# Substitutions in a nanobody against a DPANN restriction endonuclease

The target was a restriction endonuclease from the DPANN group, possibly a single domain of it.

Target sequence: MKKEPGVSQRYGLKRAILSLGPSGFPFESFFARVLEYYGFKTTTGNKIRGKRIIHEVDIVAIKDKKWMIECKYHNEAGTITKLHPAMYTYARFLDLGKHHFDSPWLVTNTRCSEDAIEYAKGVGLRVTAWKFPKDENLEKLIEEKKLYPITILKNLSERVLNEIYQLKIVVAKDLLDFSPSELAKKTSLNEKDAVKVLEEVKIISA

Starting nanobody, numbered sequentially along the chain: QVQLVESGGGLVQPGRSLRLSCAASGYDVGAFGMAWYRQAPGKQRELVASISYLGITKYADSVKGRFTISRDNGKNTVYLQMNSLKPEDTAVYYCNVVGFDYWGQGTQVTVSS

Predicted starting complex, target first:
């Protein structure tokens, strides 16, 4: 008899995402990397002039068009992204205009309110939220390609997490590009612990 | 104002091909999932093919391997390439945003000897 995924597994991913900010990993850096696995080219932390002000655009993503992405991150369980972030994202897109971006996109680690979703539908604002859309929400995008955030790994000290971030690694699967000795050389992990970390990554990424 | 205009239908012999187009205005075809549906006389409208906002495609079993949905964001248009057409593919074909209640006129496809 096949086991259903347990509540603890779902809380594991959701909790790992909630831990990104407190652990020093910007959510937009994580999501940009997820998009790269889906074929996008991305940049983060972009400052782009609108009509009269400079906007910070969390992610610029390019595949068959150029996307303006706003990331709305909450580090507290139970928070819902409401209407205002959707309206704000669309207003920023309008101020930047079509010569900078083809389309706007709101990404959040939480659920969205129905009003936020209905607004987005009305204006053509793409939304990726924890459980929306049904077939390609944040959880499903991560699970489908096993793109777990680095914060899902147990037993990593804050120092090691910071060292991994300095290596530009935000998705745990990317650690598999290193041998145990390479990882130990570039972090404060010894080789024995680096083996343990990489074995954990192999298990969750399988 | 969202407008979706289907075109490309016609009368064709079995085994031939048609390409349907869905041109959108007032709406970005890349913002949400898009789909092709069809409705034969006396039957319920059924999903034929969909393309997600990230480009993942899905097909009804009856059309797998014969039909291909695609999206051209530059032309703001969604296509349905229909190969190896069969009489049972005869229907009015509609495109729509997945989850929208808006329906256009559709385009008639008739497959007959």
């Amino acid at each position: 008899m096949k086991k259903e995924p347990g509540v603890s597994q779902r809380y594991g991913l959701k909790r790992a995402i909630l831990s990104l900010g407190p652990s020093g990993f910007p959510f937009e850096s994580f999501f940009a990397r997820v998009l790269e696995y889906y074929g996008f080219k991305t940049t983060t932390g972009n400052k782009i002039r609108g009509k009269r002000i400079i906007h910070e655009v969390d992610i610029v993503a390019i595949k068959d068009k150029k996307w303006m992405i706003e990331c709305k991150y909450h580090n507290e369980a139970g928070t819902i992204t409401k209407l205002h972030p959707a309206m704000y994202t669309y207003a920023r897109f309008l101020d930047l205009g079509k010569h900078h971006f083809d389309s706007p996109w709101l990404v959040t680690n939480t659920r969205c309110s129905e009003d936020a979703i209905e607004y987005a539908k009305g204006v053509g604002l793409r939304v990726t939220a924890w459980k929306f859309p049904k077939d390609e929400n944040l959880e499903k995008l991560i699970e489908e390609k096993k793109l777990y955030p680095i914060t899902i790994l147990k037993n990593l000290s804050e120092r090691v997490l910071n060292e991994i971030y300095q290596l530009k690694i935000v998705v745990a699967k990317d650690l598999l590009d290193f041998s145990p000795s390479e990882l130990a050389k570039k972090t404060s992990l010894n080789e024995k612990d680096a083996v343990k970390v990489l074995e954990e990554v192999k298990i969750i990424s399988a | 104002q969202v407008q979706l205009v289907e075109s490309g239908g016609g009368l064709v012999q079995p085994g031939r091909s048609l390409r349907l187009s869905c041109a959108a205005s007032g709406y970005d075809v890349g913002a949400f999932g898009m789909a092709w549906y069809r409705q034969a006389p006396g039957k319920q409208r059924e999903l034929v093919a969909s393309i997600s906002y990230l480009g993942i495609t899905k097909y009804a079993d009856s059309v797998k391997g014969r039909f291909t949905i695609s999206r051209d964001n530059g032309k703001n248009t969604v296509y349905l390439q229909m190969n190896s057409l069969k009489p049972e593919d005869t229907a009015v074909y509609y495109c729509n945003v997945v989850g929208f209640d808006y329906w256009g006129q559709g385009t008639q496809v008739t497959v007959s000897s």

All structures and binding outcomes described here were computed, not measured.

## 1. L54Y

The binder's Leu54, in CDR2, rested against target Phe40, Glu136 and Leu141. The L54Y variant showed poorer predicted binding than the starting design, which remained the current lead. No reliable pose emerged, but tyrosine's hydroxyl may have suited this largely nonpolar patch poorly.

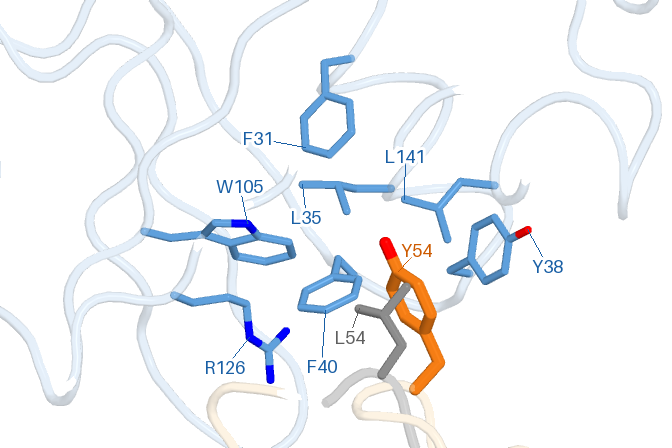
L54Y, with the old side chain gray, the new one orange and target residues, including Phe40 and Leu141, blue. Throughout, dashed lines are the polar contacts of just the one model drawn; only those that persist from model to model count as bonds in the text.

## 2. D28I

In CDR1, Asp28 formed a salt bridge with target Lys65 and a hydrogen bond to Ser103. For D28I, the predicted outcome was a loss of affinity. The candidate could not be placed confidently, though isoleucine's inability to make either interaction offered a likely explanation.

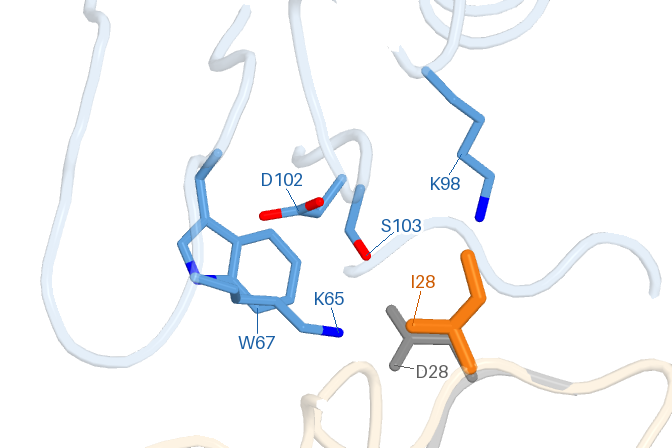
D28I overlaid on the earlier pose, near target Lys65 and Ser103.

## 3. F32E, Y53Q and L54Y

Alongside Leu54, this candidate replaced Phe32, which touched target Ala120, Lys121 and Phe132, and Tyr53, which contacted target Trp105, Arg126, Thr128, Pro133 and Glu136. Modelled binding deteriorated versus the current lead. The pose was uncertain; trading two aromatic rings for polar side chains plausibly cost packing, but L54Y was already unfavorable alone.

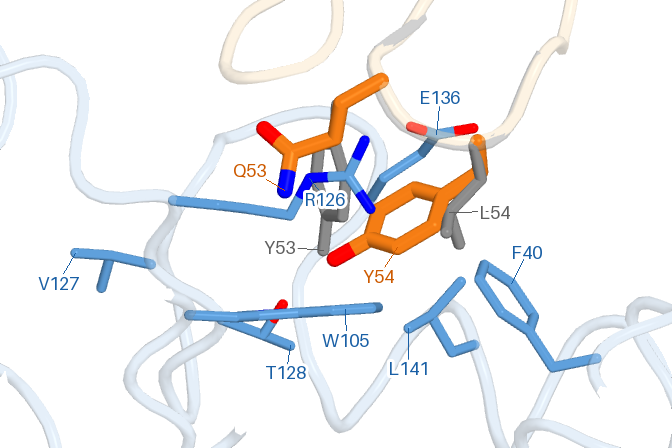
L54Y and Y53Q overlaid on the earlier pose, near target Phe40, Trp105 and Arg126.

## 4. F32Y and G99A

Phe32 lay against target Ala120, Lys121 and Phe132, while the binder's Gly99, in CDR3, had no steady contact. The variant showed better predicted binding and became the current lead.

Tyr32 hydrogen-bonded to the backbone of target Leu125 and Val127 and packed against Arg126, Phe132 and Pro133. Ala99 also met target Phe132. Elsewhere, Ala31 gained a backbone hydrogen bond to target Arg126 and Val98 reached target Lys134 and Asp135, while losses included Lys58's salt bridge to target Asp135. The new hydroxyl may have anchored CDR1, although neither substitution was tested alone.

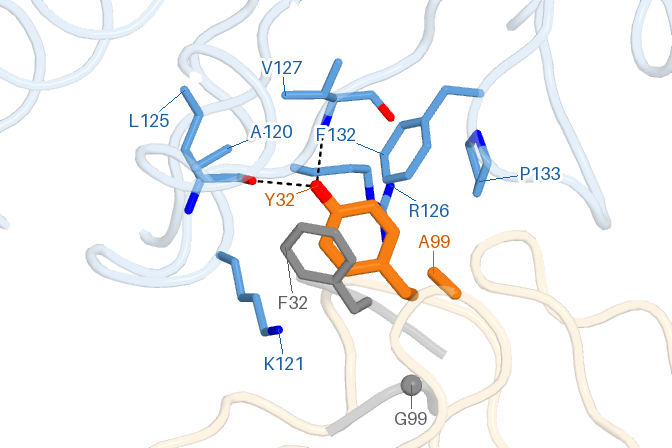
F32Y and G99A beside target Leu125, Val127 and Phe132.

## 5. Y53L and L54I

Tyr53 supplied ring packing and hydrogen bonds to target Thr128 and the Glu136 backbone; Leu54 now touched target Tyr38, Phe40 and Leu141. The predicted outcome was a large loss of affinity. No dependable pose was found, but branched aliphatic side chains may have fitted this aromatic-rich surface less well than the previous pair.

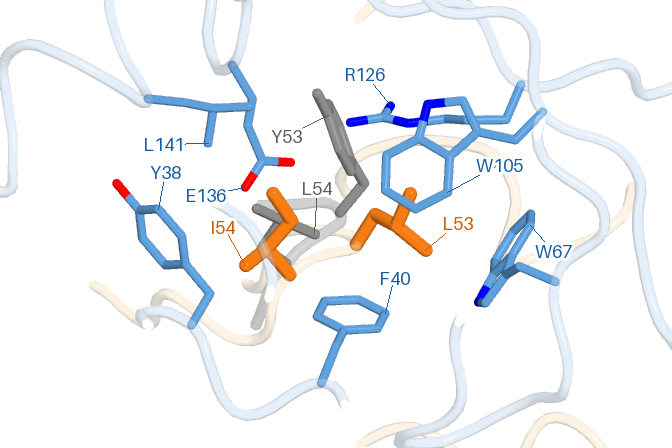
Y53L and L54I near target Tyr38, Phe40 and Trp105.

## 6. L54K, I56D and V98Q

Leu54 and Ile56 both touched target Tyr38, and Val98 lay against target Lys134 and Asp135. Computed binding deteriorated sharply versus the current lead. The new contacts could not be established, though placing charges on the nonpolar patch around target Tyr38 was probably costly, since charged groups resist losing their water.

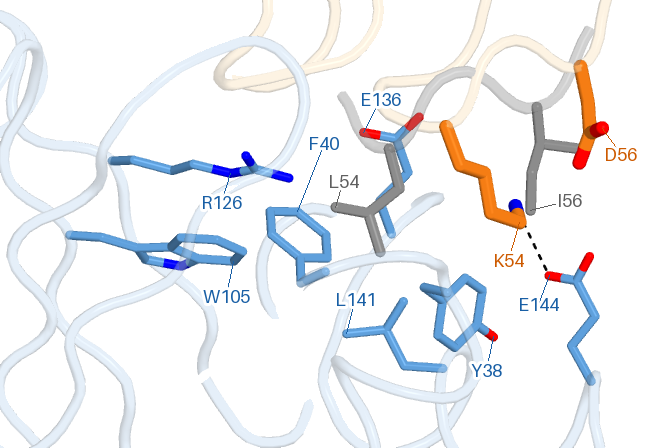
L54K and I56D near target Tyr38, Phe40 and Leu141.

## 7. A31L, Y53R and V98I

Ala31 and Tyr53 both contacted target Arg126, while Val98 met the target loop at Lys134 and Asp135. This variant showed much poorer predicted binding and no trustworthy pose. Arg53 may have been repelled by target Arg126, but its effect could not be separated from the others.

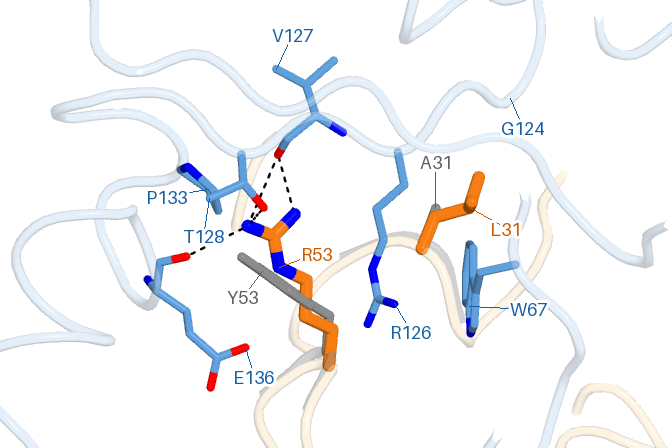
Y53R and A31L near target Trp67, Arg126 and Glu136.

## 8. Y32R, Y53S and F100L

Tyr32 and Tyr53 both leaned on target Arg126 and Pro133, and Phe100 on target Lys121 and Phe132. The predicted outcome was a steep loss of affinity. The binder's placement was unresolved; removing an aromatic ring from every CDR probably stripped away too much packing.

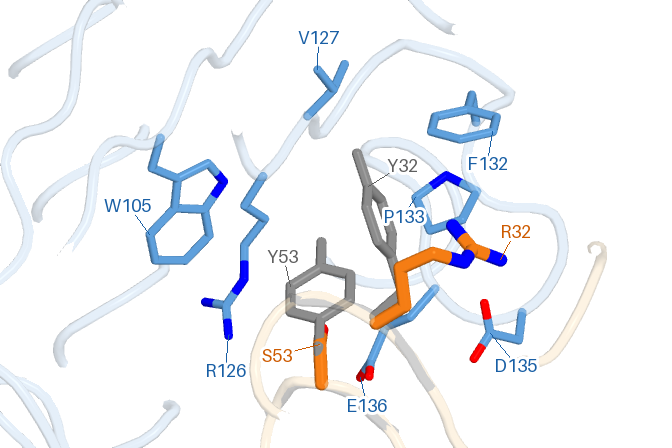
Y32R and Y53S overlaid on the earlier pose, near target Arg126, Phe132 and Pro133.

## 9. A31L, Y53F and L54F

Ala31 offered only a backbone hydrogen bond to target Arg126. Tyr53's partners included target Trp105 and Thr128, and Leu54's were target Tyr38, Phe40 and Leu141. Predicted binding improved over the current lead, and all three substitutions were carried forward.

Leu31 kept the backbone bond and packed against target Trp67, Gly124 and Arg126. Phe53 gave up the hydrogen bond to target Thr128 but added Phe40 and Trp67 as partners. Phe54 extended its packing to target Leu35, Trp105 and Glu136. Together, they probably covered the hydrophobic surface more fully. The contrast with L54Y suggested that the hydroxyl, more than ring size, had been the problem there.

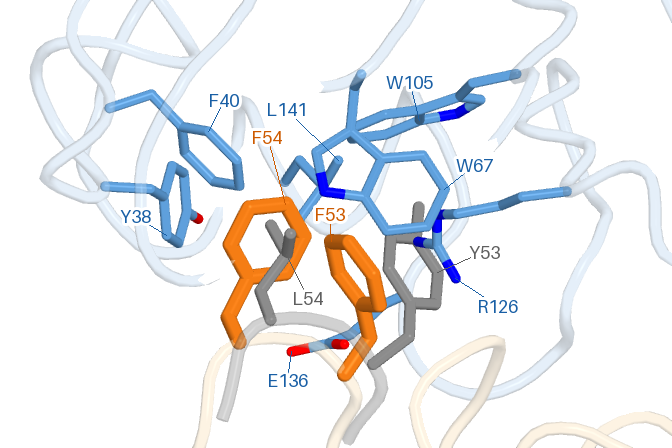
L54F and Y53F among target Phe40, Trp67, Trp105 and Leu141.

## 10. L31D and Y102N

Leu31 sat against target Trp67, Gly124 and Arg126, and Tyr102 against target Lys121. The variant showed far poorer predicted binding. Asp31 formed a salt bridge with target Lys65, and Asn102 a hydrogen bond to target Lys121, but these polar links apparently could not repay the lost packing.

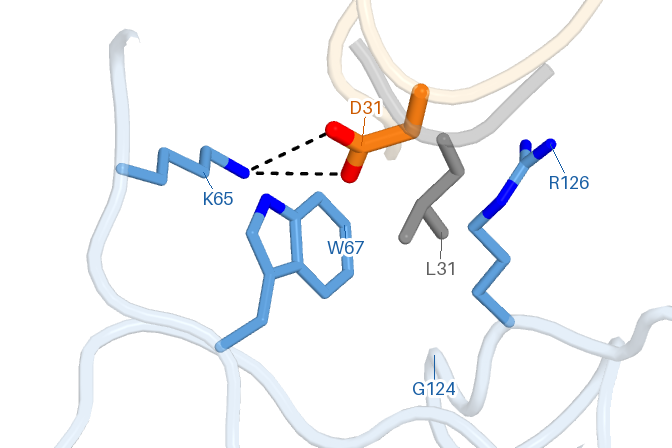
L31D beside target Lys65, Trp67 and Arg126.

## 11. G30L, S52N and F100N

Gly30 grazed target Trp67, Ser52 hydrogen-bonded to target Glu136, and Phe100 spanned target Lys121 and Phe132. The computed outcome was a large loss of affinity. Leu30 reached target Lys65, but Asn52 lacked serine's hydrogen bond and Asn100 missed target Phe132. Those losses, with reduced packing elsewhere, probably outweighed the gain.

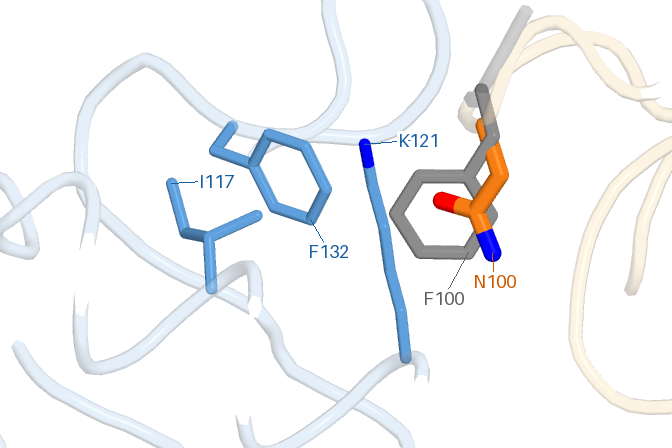
F100N near target Ile117, Lys121 and Phe132.

## 12. Y102E

Tyr102, in CDR3, rested on Lys121 in a target helix. With Y102E, modelled binding improved, and this candidate became the current lead. Glu102 still packed against that lysine and added a salt bridge to it. The likely benefit was a complementary charge gained without giving up the existing contact.

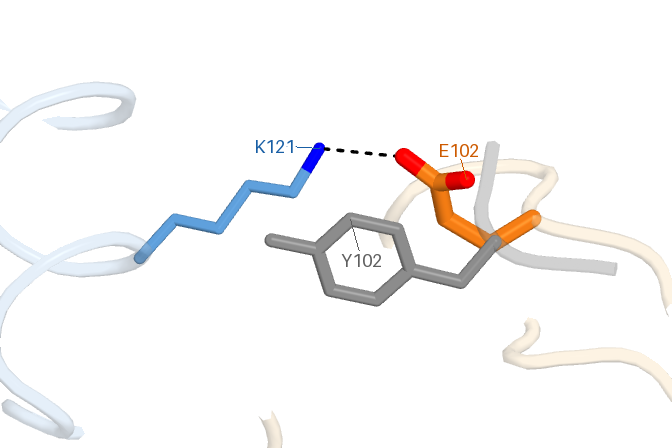
Y102E beside target Lys121.

## 13. L31F, G33D and F54L

Leu31 touched target Trp67, Gly33 brushed target Asp135, and Phe54 covered the target patch around Phe40 and Leu141. The variant showed much weaker predicted binding. Without a reliable pose, the causes remained tentative: Asp33 may have repelled target Asp135, and Leu54 may have underfilled its site.

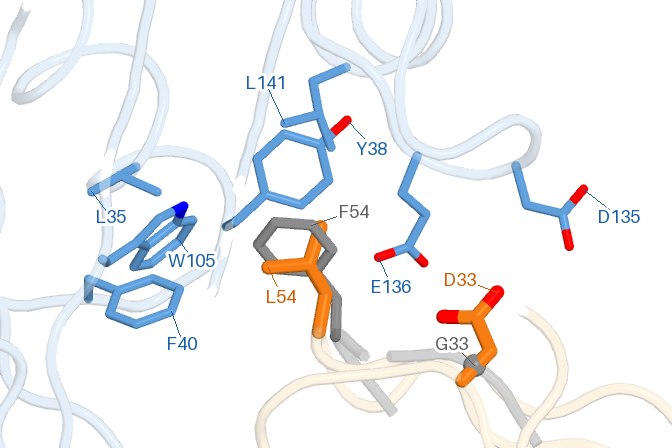
F54L and G33D near target Phe40, Asp135 and Leu141.

## 14. D28Q, S52K and F100A

Asp28 paired with target Lys65, Ser52 with target Glu136, and Phe100 with target Lys121 and Phe132. The predicted outcome was a major loss of affinity. Gln28 traded the salt bridge for contact with target Gly124, Lys52 touched target Glu136 without forming a salt bridge, and Ala100 scarcely reached target Lys121. Any of these changes could have contributed.

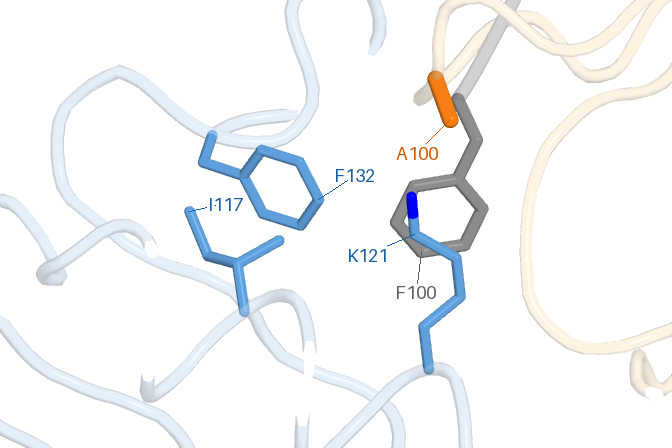
F100A near target Ile117, Lys121 and Phe132.

## 15. Y32W and F100W

Tyr32 hydrogen-bonded to the target's Val127 backbone and, like Phe100, touched target Phe132. Predicted binding deteriorated greatly versus the current lead. Trp32 retained packing but lacked the hydrogen bond, Trp100 lost target Phe132, and Glu102 separated from target Lys121. The larger rings seemed to disturb the fit.

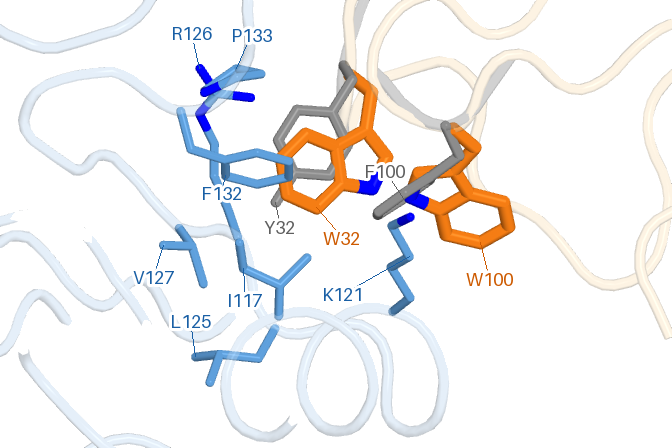
Y32W and F100W near target Lys121, Val127 and Phe132.

## 16. Y32I, F53Q and F100E

Tyr32 and Phe100 shared target Phe132, while Phe53 lay against target Phe40, Trp67, Trp105 and Arg126. The variant showed far poorer computed binding and could not be positioned reliably. As in candidate 8, losing three aromatic rings was the probable cause.

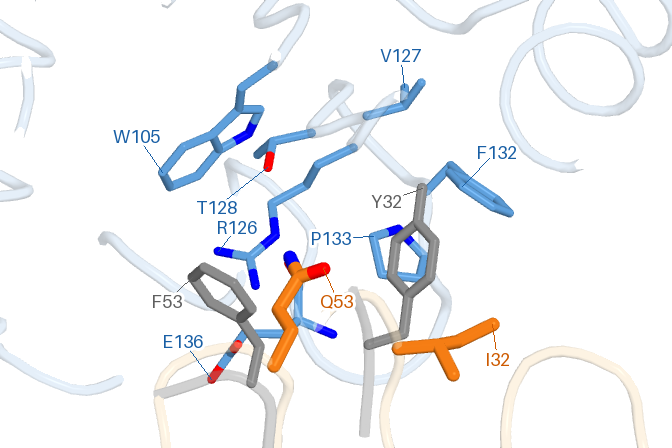
F53Q and Y32I near target Trp105, Arg126 and Phe132.

## What the predictions favored

Candidate 12 was the best overall, with far better predicted binding than the start and a confidently modelled interface. It carried A31L, F32Y, Y53F, L54F, G99A and Y102E.

Final sequence: QVQLVESGGGLVQPGRSLRLSCAASGYDVGLYGMAWYRQAPGKQRELVASISFFGITKYADSVKGRFTISRDNGKNTVYLQMNSLKPEDTAVYYCNVVAFDEWGQGTQVTVSS

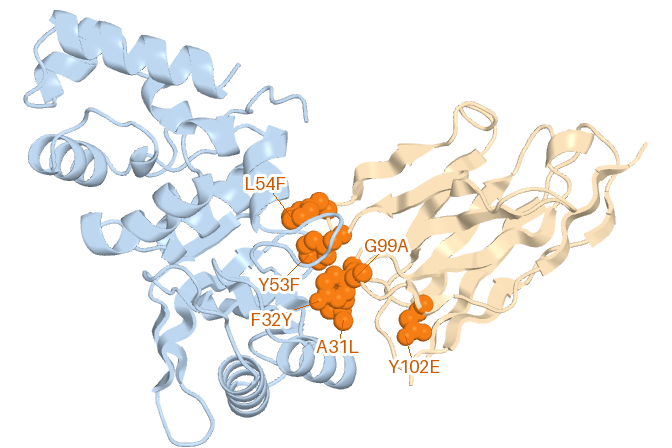
The final complex, with the target pale blue, the binder pale orange and side chains that differ from the start as orange spheres.

The predictions favored a hydrophobic core, with binder Leu31, Phe53 and Phe54 covering the target surface around Phe40, Trp67, Trp105 and Leu141. A second group, Tyr32, Ala99 and Phe100, gathered around target Phe132, with the tyrosine also hydrogen-bonding to target backbone. Matched polar partners completed the interface: acidic side chains at binder positions 28 and 102 for target Lys65 and Lys121, and serine at 52 for target Glu136.

The predictions disfavored polar or charged replacements at binder positions 31, 53, 54 and 100, loss of the rings at 32, 53 and 100, paired tryptophans at 32 and 100, and removal of the charge at 28. Only L54Y, D28I and Y102E were tested alone, so the other preferences were inferred from combinations.